Nanobody edits at the interface with a Siphonobacter thioredoxin domain-containing protein

A loop tyrosine, met by three nanobody side chains at once, is the landmark of this site on a thioredoxin domain-containing protein from Siphonobacter. All structures and binding outcomes described here come from computation, not measurement.

Target sequence: MKAFEIVGPSQNLESVIRPVLLVFFGEAPAKALAGLVQKVKEEMERIRRGPVDVLGIESLYHPEVVRSFNVTIFPAFVLVEQGMERWRYEGMLNPEQLETALATPS

Starting nanobody: QVKLEESGGGLVQAGGSLRLSCAASGSISRIAMTGWFRQAPGKEREFVADIVLAFPAIYYADSVKGRFTIYRDNYKNTVYLQMNSLKPEDTAVYYCNANLPGSFPIYWGQGTQVTVSS

A model of the two together, with the target as the first chain:
């Protein structure tokens, strides 16, 4: 698991506590993957029994975020909760495989 | 629709300071991430800073660390870039951008000119 470096003013506690699914996009348009990402979000919320926010990270526009997570294969999916990386999958993720992918130790 | 409006650019002598503002308006609920890019004449856009509210984190390009500070007004959808110790190489059009939760289109402002004279 990977902890974040936090530099800046404190945020409200609710936004820090809620899980965030980071979706890293390479050169492919983020819009082309929107349907897939929505299905992954919904399945993850079902499995985890709770809300998961989604945040898209385009590598051209957020190079330091990409570097911070050491993402080299796109797309990539990274679950962050309470300032810690809980799970990741680098590459195209089939929603039907999500339950198995989440059970695999990181 | 979301609209971003930059302001605060101008002409300043080297060693001076400017504060840029990026105000979001329109049909927006919350901004999850805001950042700044800049583009000098004849060059590609260059990352300057990101503020990510979701976990939270702040990122800077190496060329601006220690001189620039990104921060947010807690009561407004406005993000600021405080630029200190300005150098002629900081001369560029500065663009803000924003990402919203559950949205994939990145929103861009139209830019504000910063000119640093020797």
């Amino acid at each position: 698991m990977k902890a974040f470096e936090i530099v800046g003013p404190s945020q409200n506690l609710e936004s820090v506590i809620r899980p965030v699914l980071l979706v890293f996009f390479g050169e492919a348009p983020a819009k082309a993957l929107a349907g897939l990402v929505q299905k992954v979000k919904e399945e993850m919320e079902r499995i985890r029994r709770g809300p998961v926010d989604v945040l898209g990270i385009e590598s051209l526009y957020h190079p330091e975020v990409v570097r911070s997570f050491n993402v080299t294969i796109f797309p990539a999916f990274v679950l962050v909760e309470q300032g810690m990386e809980r799970w990741r999958y680098e590459g195209m993720l089939n929603p039907e495989q999500l339950e198995t992918a989440l059970a695999t130790p990181s | 629709q979301v609209k971003l409006e930059e302001s605060g650019g101008g002409l300043v002598q080297a060693g001076g300071s400017l504060r840029l503002s990026c105000a979001a308006s329109g049909s927006i609920s919350r901004i999850a991430m805001t950042g700044w890019f800049r583009q000098a004449p004849g060059k590609e856009r260059e990352f300057v800073a990101d503020i990510v509210l979701a976990f939270p984190a702040i990122y800077y390009a190496d060329s601006v660390k220690g001189r620039f500070t990104i921060y947010r007004d807690n009561y407004k959808n406005t993000v600021y870039l405080q630029m200190n110790s300005l150098k002629p190489e900081d001369t560029a059009v500065y663009y803000c951008n924003a990402n919203l939760p559950g949205s994939f289109p990145i929103y861009w402002g139209q830019g504000t000119q910063v000119t640093v004279s020797s």

That tyrosine is target Y61, contacted by binder F37, I106 and W108. Nearby, binder M33 and D50 meet target H62. CDR2 places F55 against target F4, L22 and F69, and CDR3 sets F104 between strand and helix residues. Numbering is sequential along each chain, not by an antibody scheme. Edits always refer to the binder, and each round starts from the baseline, the best design so far.

Round 1. M33H+L53T+F55Y+Y59L is predicted to impair binding severely. The variant has no reliable pose, so only the old contacts offer clues. M33 lay against target L55, I57 and H62, and F55 against purely nonpolar residues; added polarity may suit neither. Y59 covered target E64, V65 and S68.

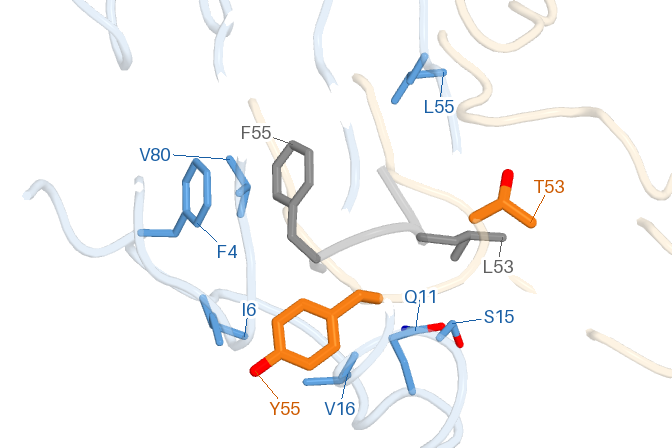
Binder edits F55Y and L53T, laid onto the earlier pose near target F4, V16 and V80, with old side chains gray, new ones orange and target residues blue. Each close-up shows one of several predicted models, with close polar atoms joined by dashes; the text goes by what most predictions agree on, which may be fewer bonds.

Round 2. D50L+L53D+P56A+F104Q is predicted to impair binding, and the docking becomes uncertain. Leucine cannot make D50's hydrogen bond to target H62. Glutamine is probably a poor substitute for F104 among the hydrophobic target residues F25, A30, A34 and V37. The other two CDR2 positions had little contact to lose.

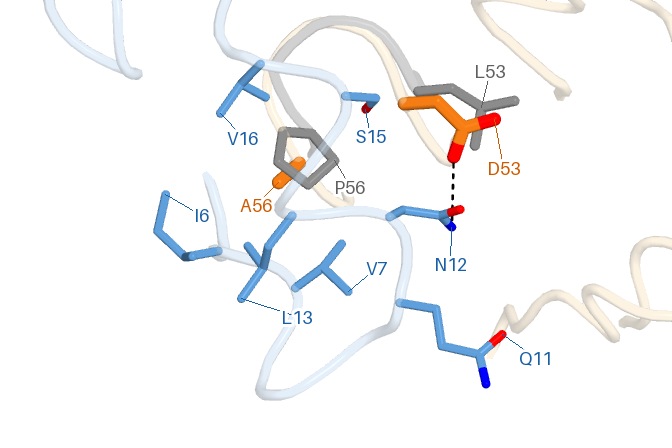
Binder edits P56A and L53D near target I6, Q11 and S15.

Round 3. With F55W+Y59V+F104K+I106M, predicted binding is heavily impaired. No dependable placement emerges, and all four original residues touched the target. Lysine would bring a charge into the nonpolar surroundings of F104, and tryptophan may crowd the space F55 held, but the effects cannot be separated.

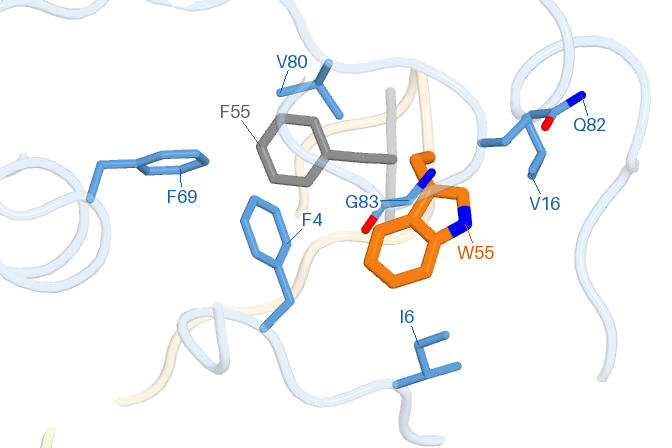
Binder edit F55W near target F4, F69 and V80.

Round 4. F55G+Y59G+N99D+G102N is also predicted to impair binding greatly, leaving the pose unresolved. The glycines remove two aromatic contacts and may loosen CDR2, a plausible cause. In CDR3, N99 and G102 had hydrogen-bonded to the backbone of target G56 and V54, respectively.

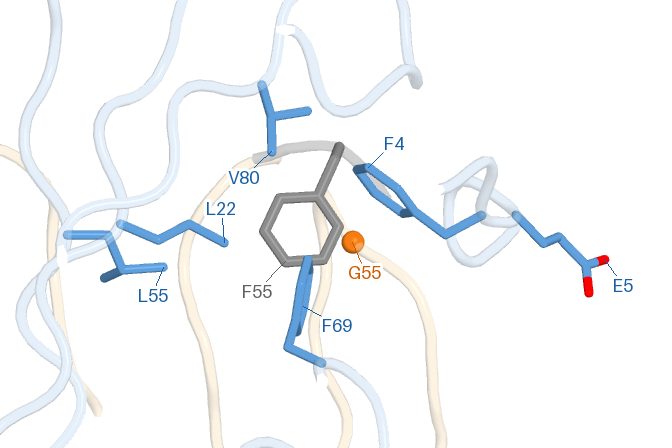
Binder edit F55G near target F4, L22 and F69.

Round 5. P56A+A57V+N97Y+P101S leaves predicted binding essentially unchanged. All four positions began with marginal contacts. Binder A56 now rests against target I6 and Y97 against target H62, but D50 loses its hydrogen bond to that histidine and approaches the like-charged target E64. Gains and losses may cancel, and the baseline stays.

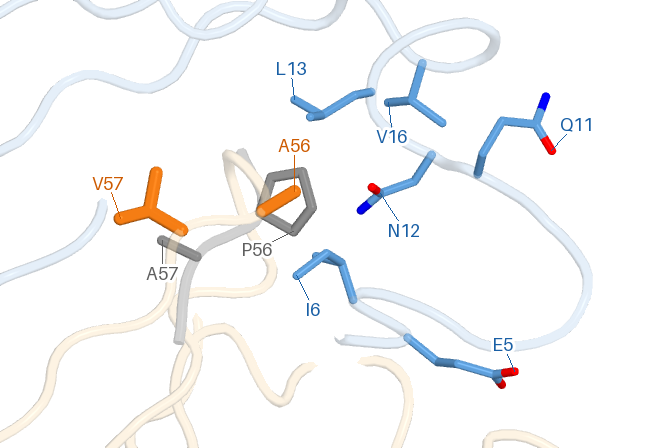
Binder edits P56A and A57V near target E5 and I6.

Round 6. A54V+F55L is predicted to improve binding. Binder V54 keeps the contact with target V20 using a larger side chain. Binder L55 retains the phenylalanine's partners, target F4, L22 and F69, and adds V80. A flexible aliphatic group may fit this hydrophobic patch better than a flat ring, although neither edit is tested alone. Both enter the baseline.

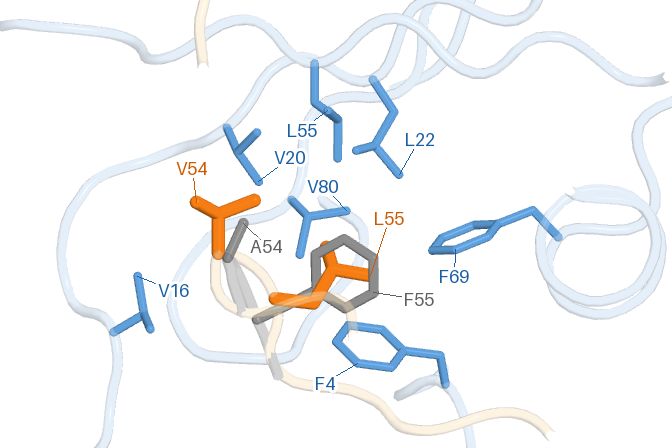
Binder edits F55L and A54V near target V20, L22, F69 and V80.

Round 7. The pair M33L+F104P is predicted to impair binding. In CDR1, leucine keeps methionine's contacts with target L55 and H62 but not I57. The larger change is in CDR3, where proline only grazes target A30 and E58. Losing the ring's contacts with target F25, A34 and V37 is the likelier cause.

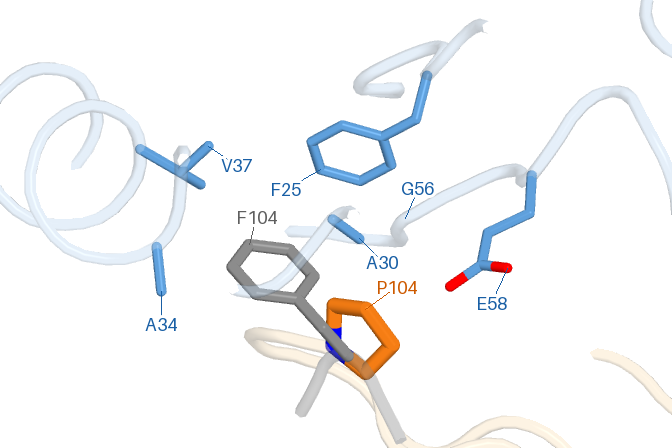
Binder edit F104P near target F25, A30, A34 and V37.

Round 8. For V54A+A57H+I58L+Y59M, the prediction is sharply impaired binding. The model cannot place this variant with confidence. In the baseline, binder A57 sits against target F4, where histidine may be too bulky, and I58 shares a backbone hydrogen bond with target V7. Methionine also lacks the hydroxyl that lets Y59 hydrogen-bond to target S68.

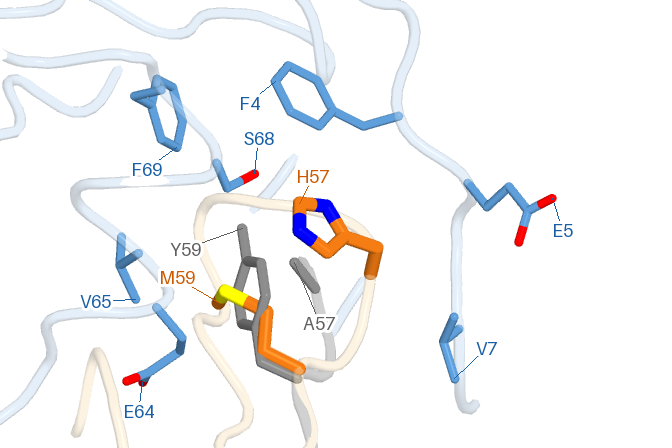
Binder edits Y59M and A57H near target F4, V65 and S68.

Round 9. R30Y+L53E+L55N+N99S is predicted to impair binding by a wide margin. Of the leucine's four hydrophobic partners, binder N55 keeps only target F69, suggesting that an amide suits this patch poorly. Binder Y30 touches target S15 but gives up the arginine's salt bridge to target D53, and S99 scarcely reaches target L55.

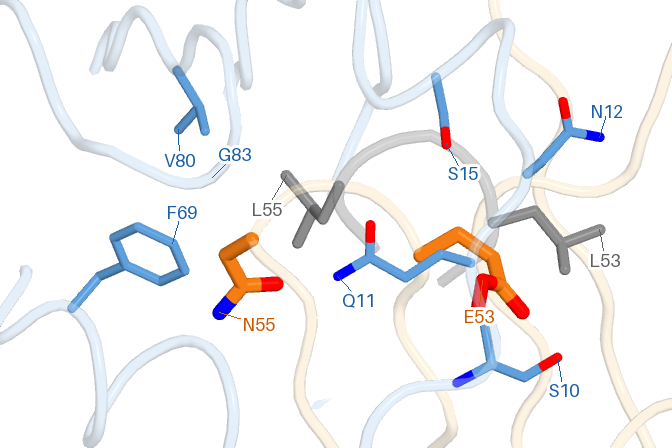
Binder edits L55N and L53E near target Q11, S15 and F69.

Round 10. V54L+A57V+Y59L+F104N is predicted to impair binding. The nanobody shifts, and N104 makes no stable contact where phenylalanine had five target partners. Binder L59 still touches target V65 and S68 but loses E64 and the hydrogen bond. Binder L54 holds target V20 and V57 adds target E5, apparently too little to compensate.

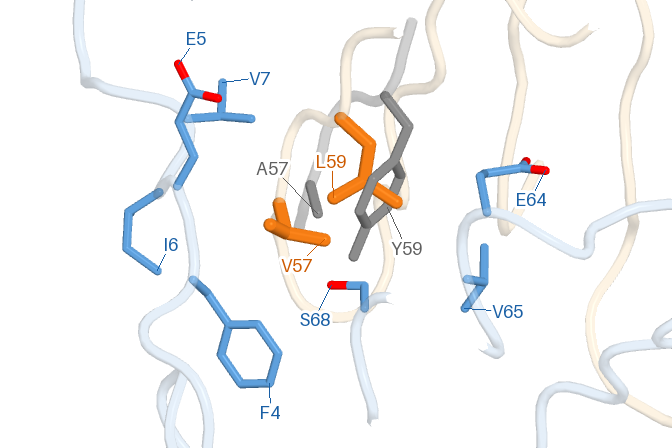
Binder edits Y59L and A57V near target F4, E64, V65 and S68.

Round 11. Two edits, M33S+A57W, are predicted to impair binding drastically. No trustworthy pose remains. Serine is probably too short to replace methionine against target L55, I57 and H62, while tryptophan may not fit where alanine met target F4. Either could be responsible.

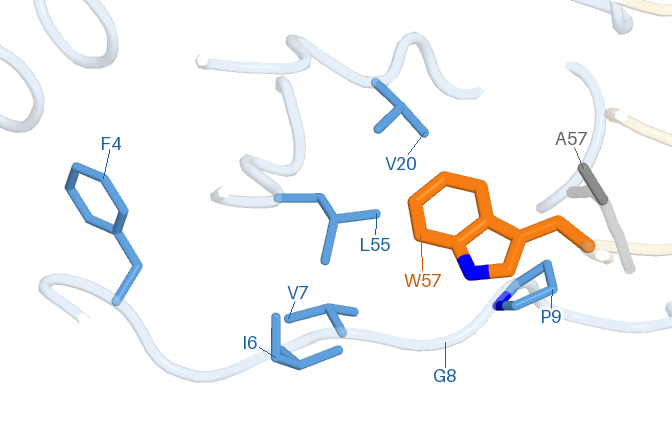
Binder edit A57W near target F4, I6 and V7.

Round 12. V54I+L55V is predicted to impair binding markedly. Binder I54 extends from target V20 to V16 and L55. Binder V55, however, keeps only target F69 of the leucine's partners, while gaining a backbone hydrogen bond to target G83. Hydrophobicity alone seems insufficient: the shorter, beta-branched valine may lack the necessary reach.

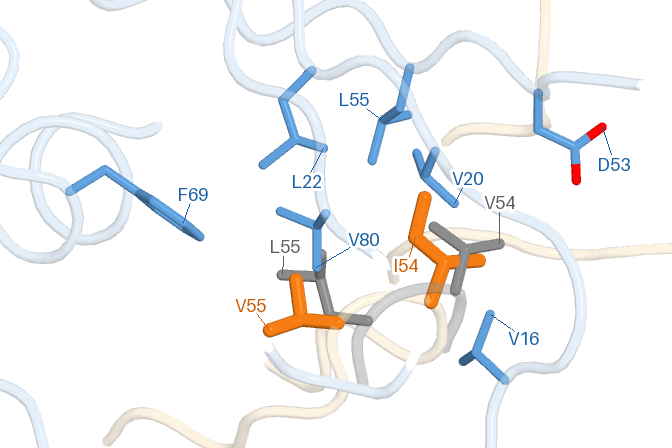
Binder edits L55V and V54I near target V20, L22 and F69.

Round 13. I58Y+P101Y+G102N+I106L is predicted to improve binding. In a shifted pose, Y101 lies against target V20 and D53, whereas proline only brushed target V54. N102 keeps the backbone pairing with target V54 and adds hydrogen bonds to that backbone and to target D53. Y58 trades contacts with target V7 and L13 for P9, and L106 stays on target Y61. Closer CDR3 engagement with the strand plausibly outweighs the loss of binder R30's salt bridge, but no edit is isolated. All four join the baseline.

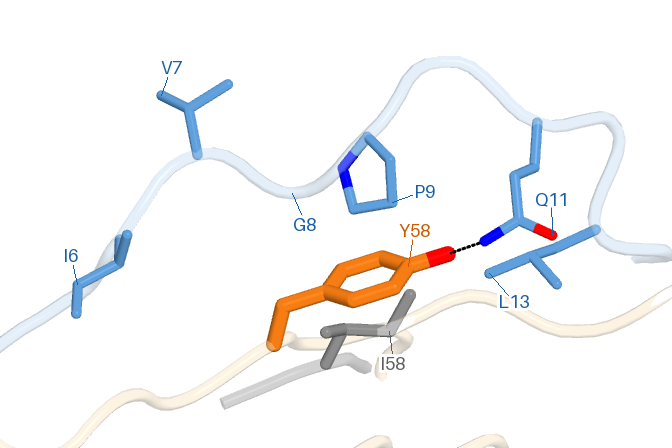
Binder edit I58Y near target V7, P9 and L13.

Round 14. M33Y+D50H+L55I+F104W is predicted to impair binding substantially. Yet Y33 and H50 both hydrogen-bond to target H62, and H50 also bonds to target E64. Binder I55 exchanges target V80 for F4, and W104 loses only target A30. These contacts do not explain so large a drop.

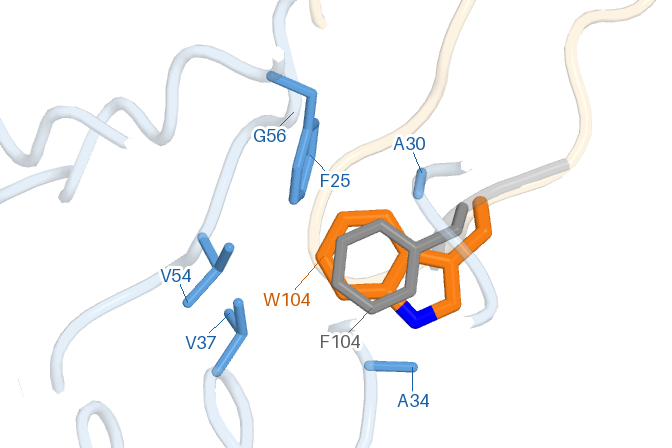
Binder edit F104W near target F25, A34 and V37.

Round 15. No appreciable change in binding is predicted for M33L+S103V. The pose moves, but leucine preserves methionine's contacts with target L55 and H62, and position 103 stays clear of the target. The baseline is retained. This tolerance supports F104P as the main cost in round 7.

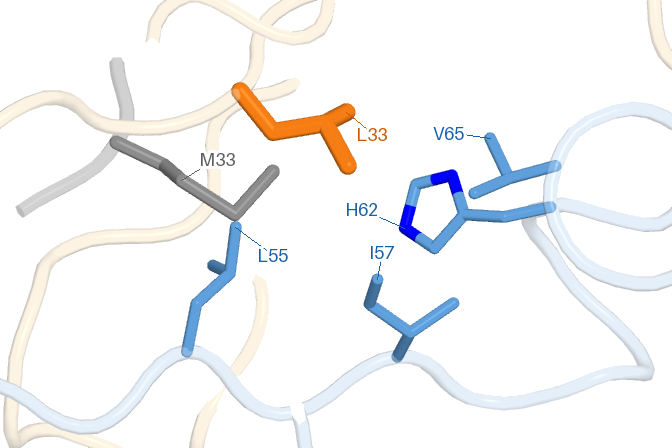
Binder edit M33L near target L55 and H62.

Round 16. Under M33F+Y59L+N99D+F104L, predicted binding is badly impaired. The variant has no well-defined pose. Two leucines replace rings that each touched four target residues, a likely cost. Phenylalanine may also be too bulky beside target H62, and aspartate cannot donate a side-chain hydrogen bond to target G56.

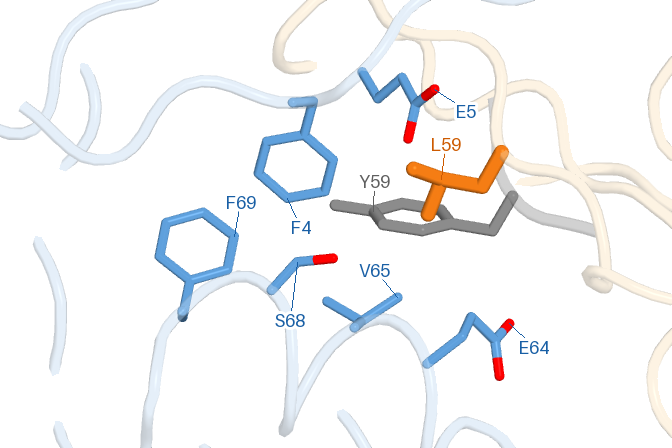
Binder edit Y59L near target F4, E64, V65 and S68.

Round 17. M33L+L55Y+P56I+N99Y is predicted to impair binding strongly. As the nanobody shifts, its Y55 keeps target F69 but loses V80, and I56 only skims target A3. Binder Y99 gives up the bond to target G56 for contacts with target L55 and H62, while binder L33 loses target L55. The two tyrosines may crowd the interface.

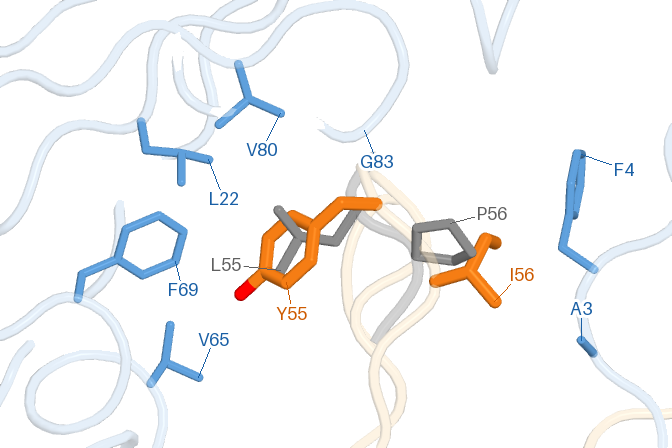
Binder edits L55Y and P56I near target A3, F69 and V80.

Round 18. N99D+Y101L is predicted to leave binding about the same. D99 exchanges the hydrogen bond to target G56 for one to target H62, and L101 keeps target D53 but loses V20. Aspartate at 99 is thus tolerable here, so the other edits probably mattered more in rounds 4 and 16. The baseline stands.

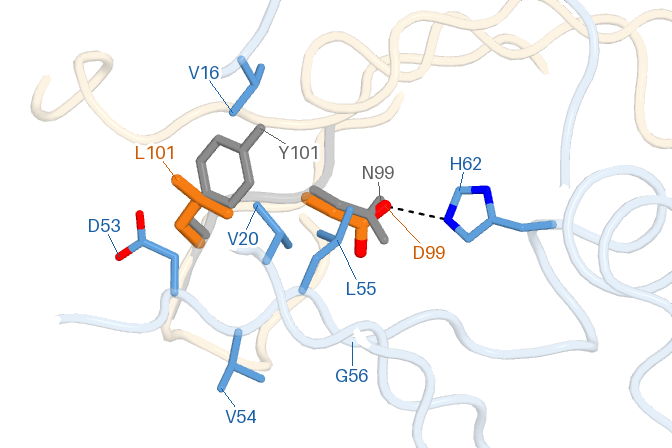
Binder edits Y101L and N99D near target V20, D53, G56 and H62.

The best design is that of round 13, carrying A54V+F55L+I58Y+P101Y+G102N+I106L. It has a confidently modelled interface and is predicted to bind far better than the starting nanobody.

Final nanobody: QVKLEESGGGLVQAGGSLRLSCAASGSISRIAMTGWFRQAPGKEREFVADIVLVLPAYYYADSVKGRFTIYRDNYKNTVYLQMNSLKPEDTAVYYCNANLYNSFPLYWGQGTQVTVSS

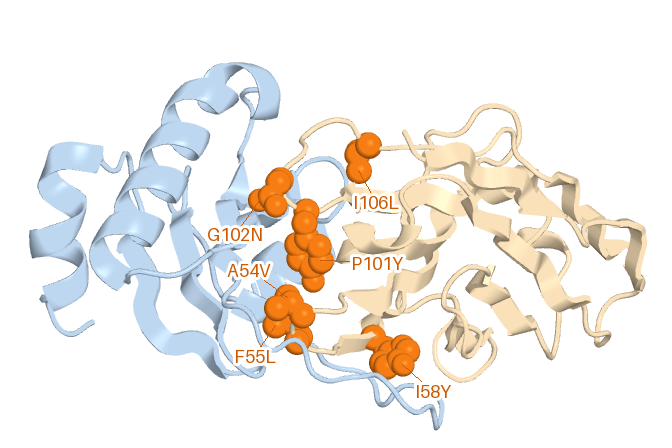
The final complex, with the target pale blue, the binder pale orange and side chains that differ from the start as orange spheres.

The predictions favor three hydrophobic anchors on the binder: leucine at 55 against target F69 and V80, supported by valine at 54; tyrosine at 59 along target E64, V65 and S68; and phenylalanine at 104 against target F25, A30, A34 and V37. Every variant replacing Y59, F104 or binder L55 fares worse, though always alongside other edits.

Around these anchors, they favor methionine or leucine at 33, asparagine at 102 bonding to target D53 and V54, tyrosine at 58 against target P9, and tyrosine or leucine at 101. Binder F37, L106 and W108 cover target Y61, while a polar side chain at 99 bonds to target G56 or H62. The predictions argue against polar or shortened side chains at 55 and 104, large rings at 33 and 57, and accepting extra hydrogen bonds at the expense of a well-fitted anchor.